# Substitutions in a nanobody directed at a minor capsid protein

Target, minor capsid protein: MQWKPIIVTVKQDSGEEDALGNPIYSKVDIDTFNGRFTEYNQTDFAMLGYDTYSDSRKLLIPNFNRELYDNVVSFTVEGKVYNVDMYKDLTKYGLFYITRYRK

Starting nanobody (VHH): QVQLAETGGGLVQPGGARTLSCAASESIFKRHYMGWYRQAPGKPRELVAEITLVGLPRYGDSLKGRFTISRDNAANTVNLQMNNLAPEDTALYYCNAFRAEDDGDDEYWGQGTQVTVSS

The site is built largely from the target's strands, including Val81 and the stretch from Asn83 to Tyr87, with helical Met47 and Leu48 and a loop running from Arg100 to Lys103. Residues are numbered sequentially along each chain, without an antibody numbering scheme. All structures and binding changes come from a prediction model, and none is measured. Each mutant is built on the working design, the best one so far.

## 1. Asp105Thr

Compared with the working design, Asp105Thr is predicted to bind worse. In CDR3, Asp105 forms a salt bridge with target Lys27, which neutral threonine cannot do. The mutant cannot be placed reliably, so its contacts are unknown, and Asp105 stays.

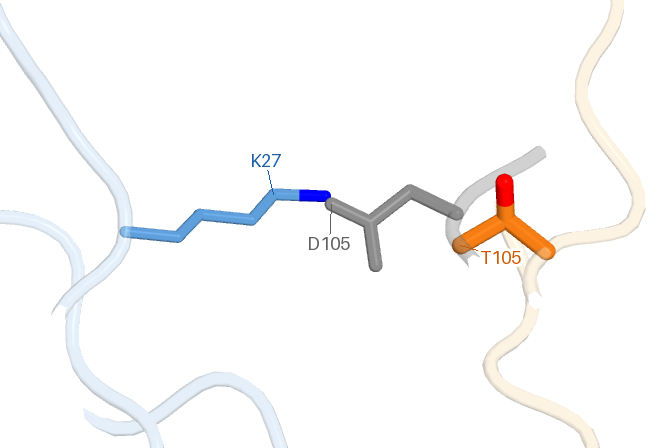
Asp105Thr beside target Lys27, with the old side chain gray, the new one orange and target residues blue. Each close-up shows one of several predicted models, with close polar atoms joined by dashes; the text counts only contacts that most of the models share.

## 2. Val54Leu

Val54Leu shifts predicted binding favorably and is kept. Valine at this CDR2 position rests against target Asp85, while the longer leucine also reaches Leu48 and Met86. Covering these hydrophobic side chains probably explains the gain.

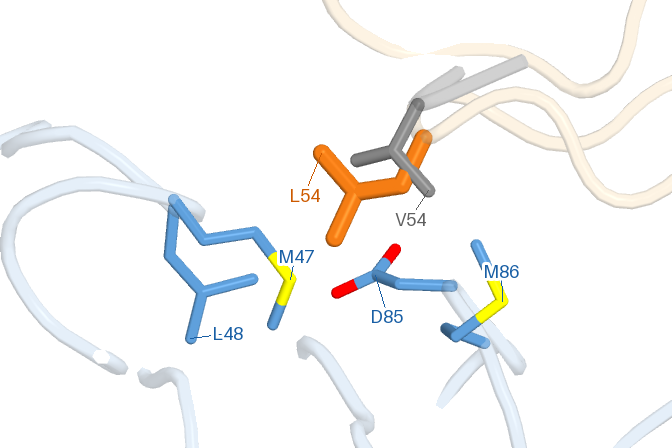
Val54Leu with target Met47, Leu48, Asp85 and Met86.

## 3. Asp105Trp

Set against the working design, Asp105Trp has superior predicted binding and is carried forward. The salt bridge gives way to an indole ring lying against target Lys11, Tyr25 and Lys27, and framework Arg45 gains hydrogen bonds to target Gly21 and Asn22. Lysine's hydrocarbon stem suits aromatic packing, which apparently more than repays the lost charge pair.

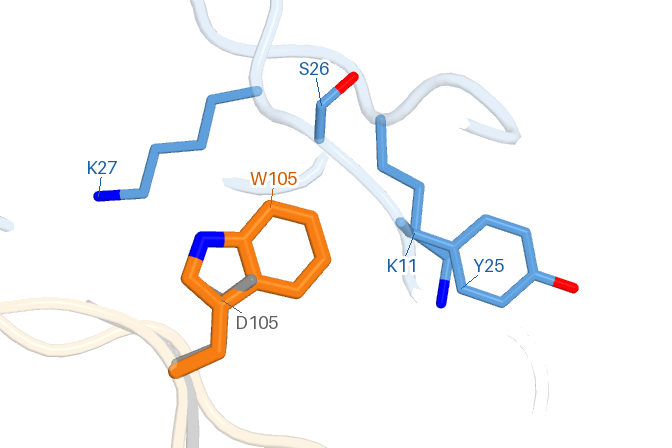
Asp105Trp with target Lys11, Tyr25, Ser26 and Lys27, the old binder overlaid on the new pose.

## 4. Tyr33Lys/Glu101Leu/Asp102Pro/Trp105Ser

This mutant is predicted to be far worse and is discarded. It removes the Trp105 ring, the hydrogen bonds of CDR1 Tyr33, and the links from CDR3 Asp102 to target Val81 and Arg100. No dependable pose emerges, and the blame cannot be apportioned.

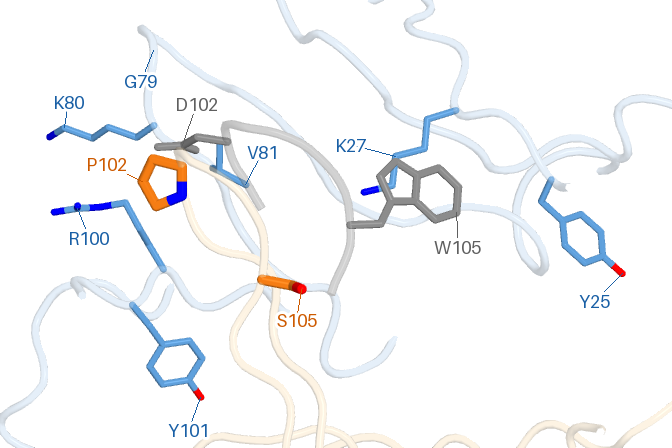
Asp102Pro and Trp105Ser with target Tyr25, Lys27, Val81 and Arg100.

## 5. Thr52Val/Leu53Ile/Phe98Asn/Asp102Lys

These substitutions shift predicted binding sharply for the worse and are dropped. Valine lacks the hydroxyl with which Thr52 can bond to the backbone of target Asp85, asparagine lacks the Phe98 ring that covers target Val73, and lysine reverses the charge facing target Arg100. Any could contribute, but the pose is too uncertain to tell.

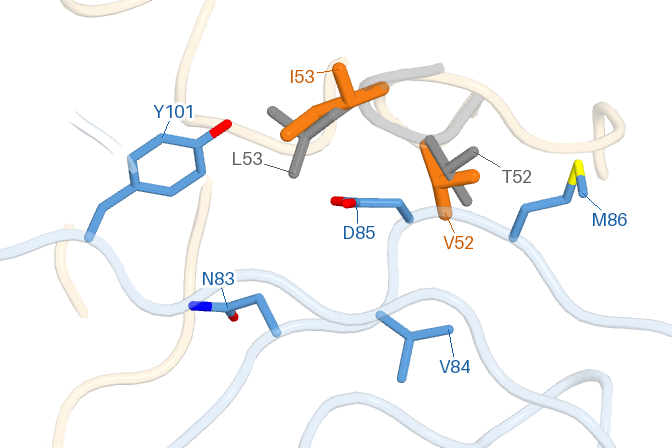
Thr52Val and Leu53Ile with target Asn83, Val84, Asp85, Met86 and Tyr101.

## 6. Leu56Ile/Gly104Val

This pair proves far inferior in the prediction and is rejected. CDR2 position 56 trades target Tyr87 for Leu48 and Asp85, keeping Met86, and Thr52 loses its hydrogen bond. Val104 finds no steady partner. Replacing flexible glycine may strain CDR3, although neither substitution is tested alone.

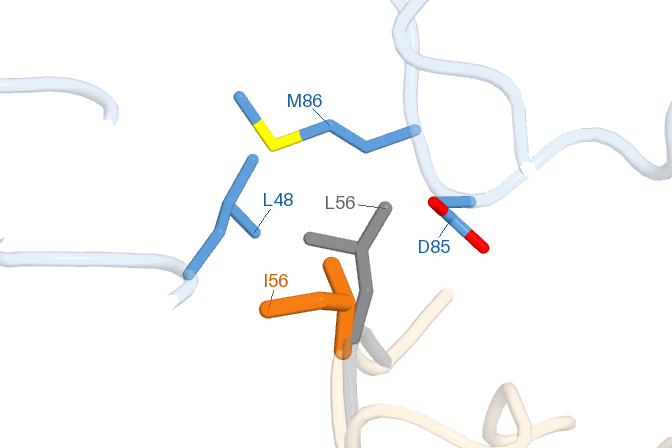
Leu56Ile with target Leu48, Asp85 and Met86, the old binder overlaid on the new pose.

## 7. Asp102Phe

Asp102Phe is predicted to be worse, so Asp102 remains. Phenylalanine lies against target Val81 but gives up both the hydrogen bond to its backbone and the salt bridge with target Arg100. Packing seems a poor exchange for these polar links.

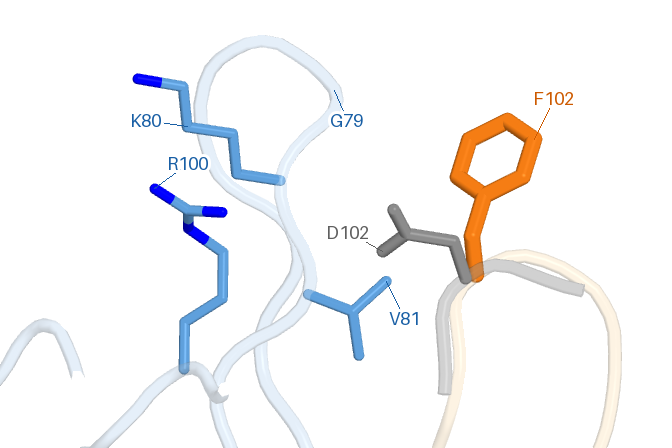
Asp102Phe with target Gly79, Lys80, Val81 and Arg100.

## 8. Tyr33Lys/Thr52Ser

Placed in the working design, this pair improves predicted binding and is adopted. Lys33 keeps the hydrogen bond to the backbone of target Val84, though not tyrosine's contacts with Val73 and Asn83. Ser52 hydrogen-bonds to target Asp85 itself, where threonine used its backbone. The binder's Leu56 also gains target Met47 and Leu48, so CDR2 may settle better, but the credit cannot be divided.

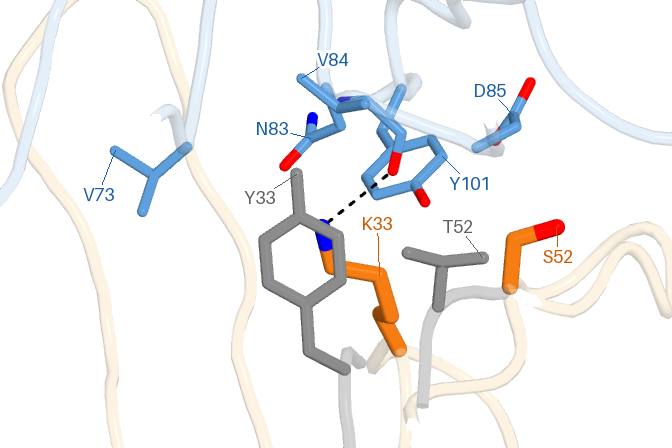
Tyr33Lys and Thr52Ser with target Val73, Asn83, Val84, Asp85 and Tyr101.

## 9. Glu101Leu

The predicted binding of Glu101Leu is about that of the working design, which stands. In CDR3, Glu101 only grazes the target, whereas leucine meets target Tyr101 and Lys103. Small losses near target Asp70 and Val72 may offset this packing.

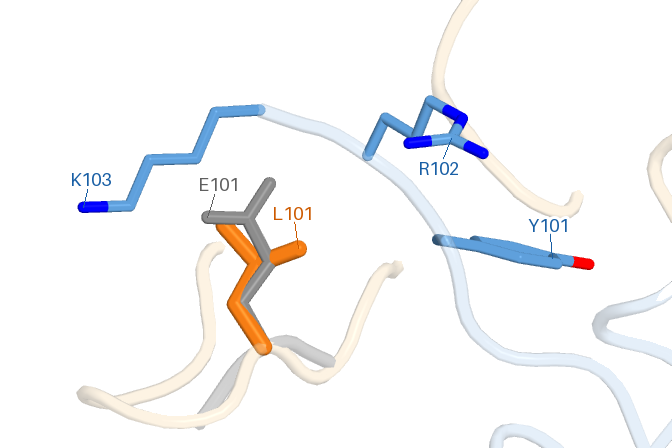
Glu101Leu with target Tyr101, Arg102 and Lys103.

## 10. Ala100Leu

Ala100Leu is predicted to be roughly equivalent and is not kept. This CDR3 position exchanges a main-chain hydrogen bond to target Asn83 for packing against Ser74 and Asn83. The binder's Arg99 and Asp102 also lose hydrogen bonds, suggesting that the bulk is accommodated at its neighbors' expense.

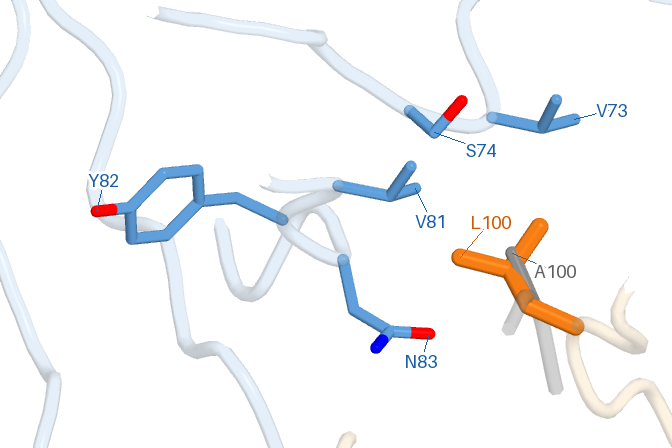
Ala100Leu with target Val73, Ser74, Val81 and Asn83.

## 11. Arg99Trp

Arg99Trp shifts predicted binding unfavorably and is set aside. In CDR3, arginine lies along target Tyr101 and hydrogen-bonds to the backbone of target Arg102. Tryptophan adds contacts with target Asn83, Thr99 and Arg100, but that bond disappears, as does the one from Ser52. A wider footprint need not be a better fit.

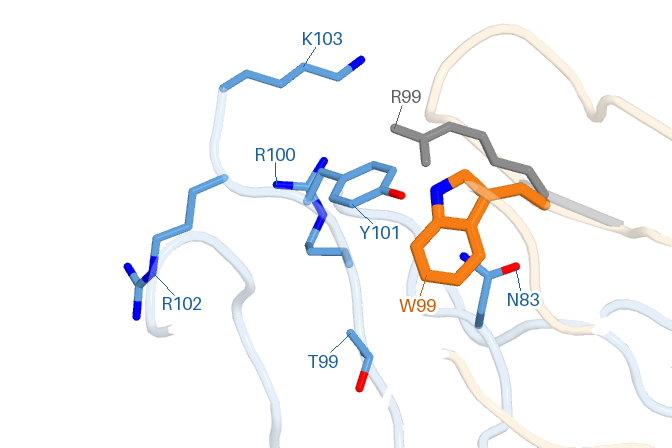
Arg99Trp with target Asn83, Thr99, Arg100, Tyr101 and Arg102.

## 12. Glu101Val

Glu101Val is essentially indistinguishable from the working design in predicted binding, and Glu101 stays. Valine touches target Lys103 and changes little else. Together with the leucine result, this suggests a tolerant position.

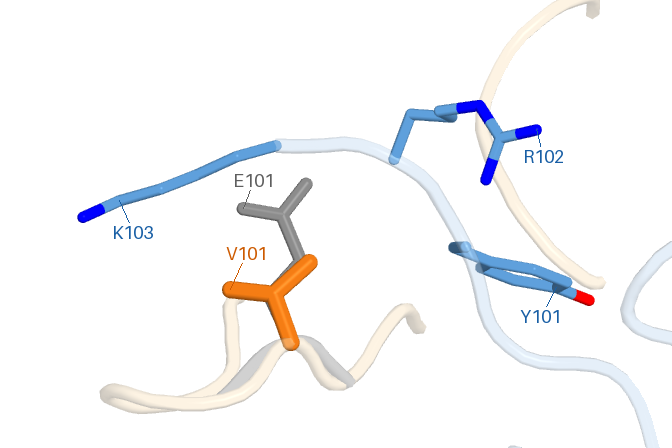
Glu101Val with target Tyr101, Arg102 and Lys103.

## 13. Arg31Trp/Trp105Phe

This mutant is predicted to be worse and is not retained. In CDR1, Trp31 reaches target Arg102 and Lys103, where arginine made scant contact. Phe105 keeps target Lys27 and Val73 but loses Lys11. The smaller ring may be responsible, though its effect is not isolated.

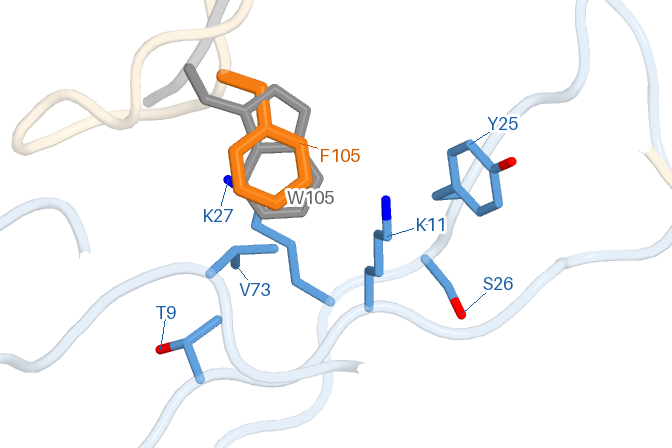
Trp105Phe with target Lys11, Tyr25, Lys27 and Val73.

## 14. Arg58Lys/Glu101Lys

These substitutions weaken predicted binding and are discarded. In CDR2, Arg58 hydrogen-bonds to the backbone of target Tyr69 and Val72 and lies against Val84 and Tyr87. Lys58 instead pairs with target Asp70, while Lys101 makes almost no contact. The new salt bridge may not repay these losses and Leu56's withdrawal from target Met47 and Leu48.

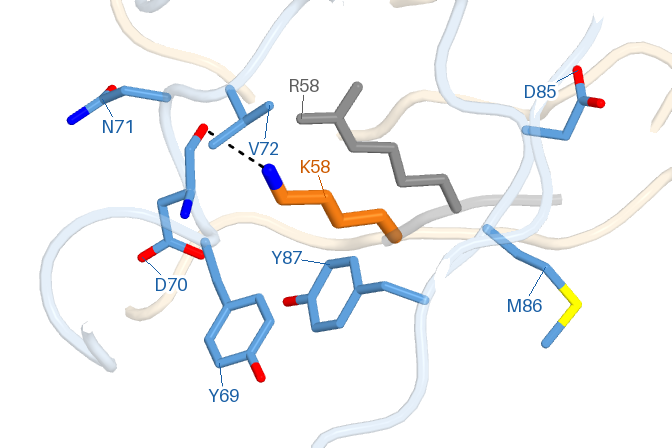
Arg58Lys with target Tyr69, Asp70, Val72 and Tyr87.

## 15. Ser52Tyr/Leu54Tyr/Asp102Glu/Trp105Gln

This mutant's predicted binding is far inferior, and the working design stands. The tyrosines spread over the target's Asp85 region, Glu102 preserves aspartate's links, and Gln105 replaces ring packing with a hydrogen bond to target Lys27. The pose shifts, and the binder's Lys33, Tyr37 and Arg45 lose hydrogen bonds. Crowding in CDR2 and loss of the indole are both plausible causes.

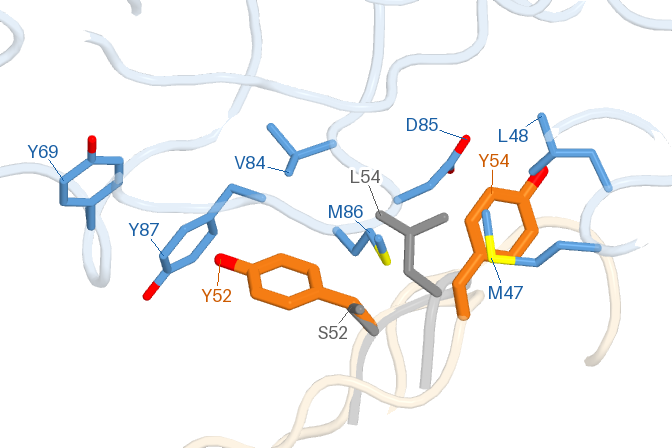
Ser52Tyr and Leu54Tyr with target Met47, Leu48, Asp85, Met86 and Tyr87, the old binder overlaid on the new pose.

## 16. Phe98His

Phe98His is predicted to be far worse, and Phe98 is retained. This CDR3 phenylalanine covers target Val73, which the smaller, more polar histidine hardly reaches. The size of the penalty suggests an important hydrophobic contact, though contacts alone do not fully explain it.

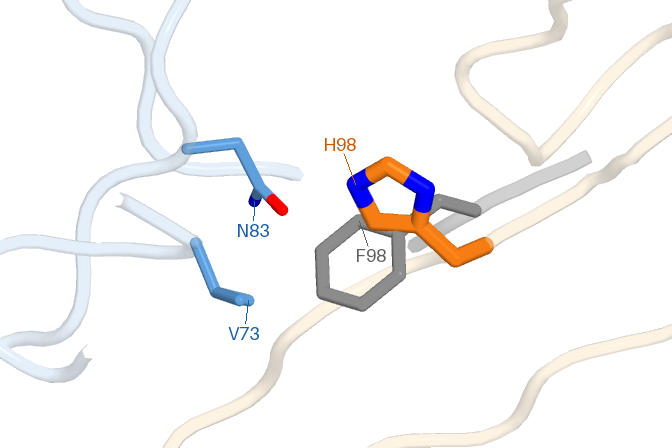
Phe98His with target Val73 and Asn83.

## 17. Pro57Ile/Arg58Leu/Glu101Leu/Glu107Gln

These substitutions shift predicted binding favorably and are adopted. Ile57, like the proline, stays marginal. Leu58 gives up arginine's hydrogen bonds but keeps target Tyr87, Leu101 meets target Tyr101 and Lys103, and CDR3 Gln107 loses a salt bridge to target Lys11. The binder's Leu54 and Leu56 gain target Leu48 and Tyr97, respectively. Glu101Leu alone made little difference, so better CDR2 packing is a plausible but unproven explanation.

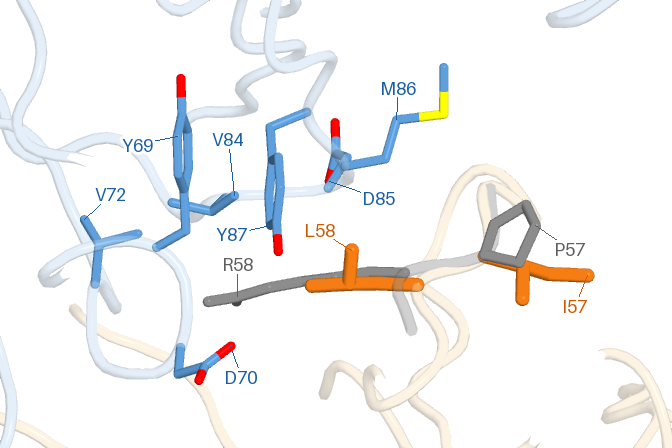
Pro57Ile and Arg58Leu with target Tyr69, Val72, Asp85, Met86 and Tyr87.

## What the target asks of a binder

The best design is mutant 17, which has a confidently modelled interface and is predicted to bind far better than the starting nanobody.

Final sequence: QVQLAETGGGLVQPGGARTLSCAASESIFKRHKMGWYRQAPGKPRELVAEISLLGLILYGDSLKGRFTISRDNAANTVNLQMNNLAPEDTALYYCNAFRALDDGWDQYWGQGTQVTVSS

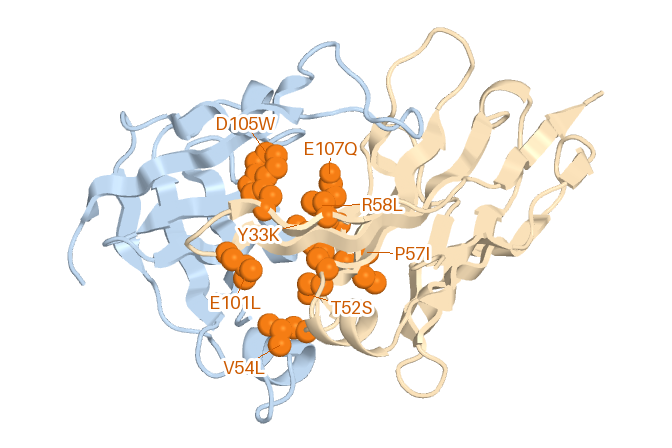
The final complex, with the target pale blue, the binder pale orange and side chains that differ from the start as orange spheres.

The predictions favor hydrophobic contact in three places: binder Phe98 on target Val73, a large aromatic ring at binder position 105 across target Lys11, Tyr25 and Lys27, and leucines at binder positions 54, 56 and 58 over the target surface formed by Met47, Leu48, Met86 and Tyr87.

They also favor an acid at binder position 102 facing target Arg100, and binder Arg99 bonded to the backbone of target Arg102. Lys33 and a small Ser52 work as a pair in the binder, beside target Val84 and Asp85. Binder positions 100 and 101 accept larger or more hydrophobic side chains without a clear predicted gain.

The substitutions to avoid, by these predictions, are a polar residue at 98, a small neutral one at 105, and aromatics that displace the polar links at 99 or 102. Bulky rings at 52 and 54 and replacement of Gly104 are also suspect, although they are tested only in combination.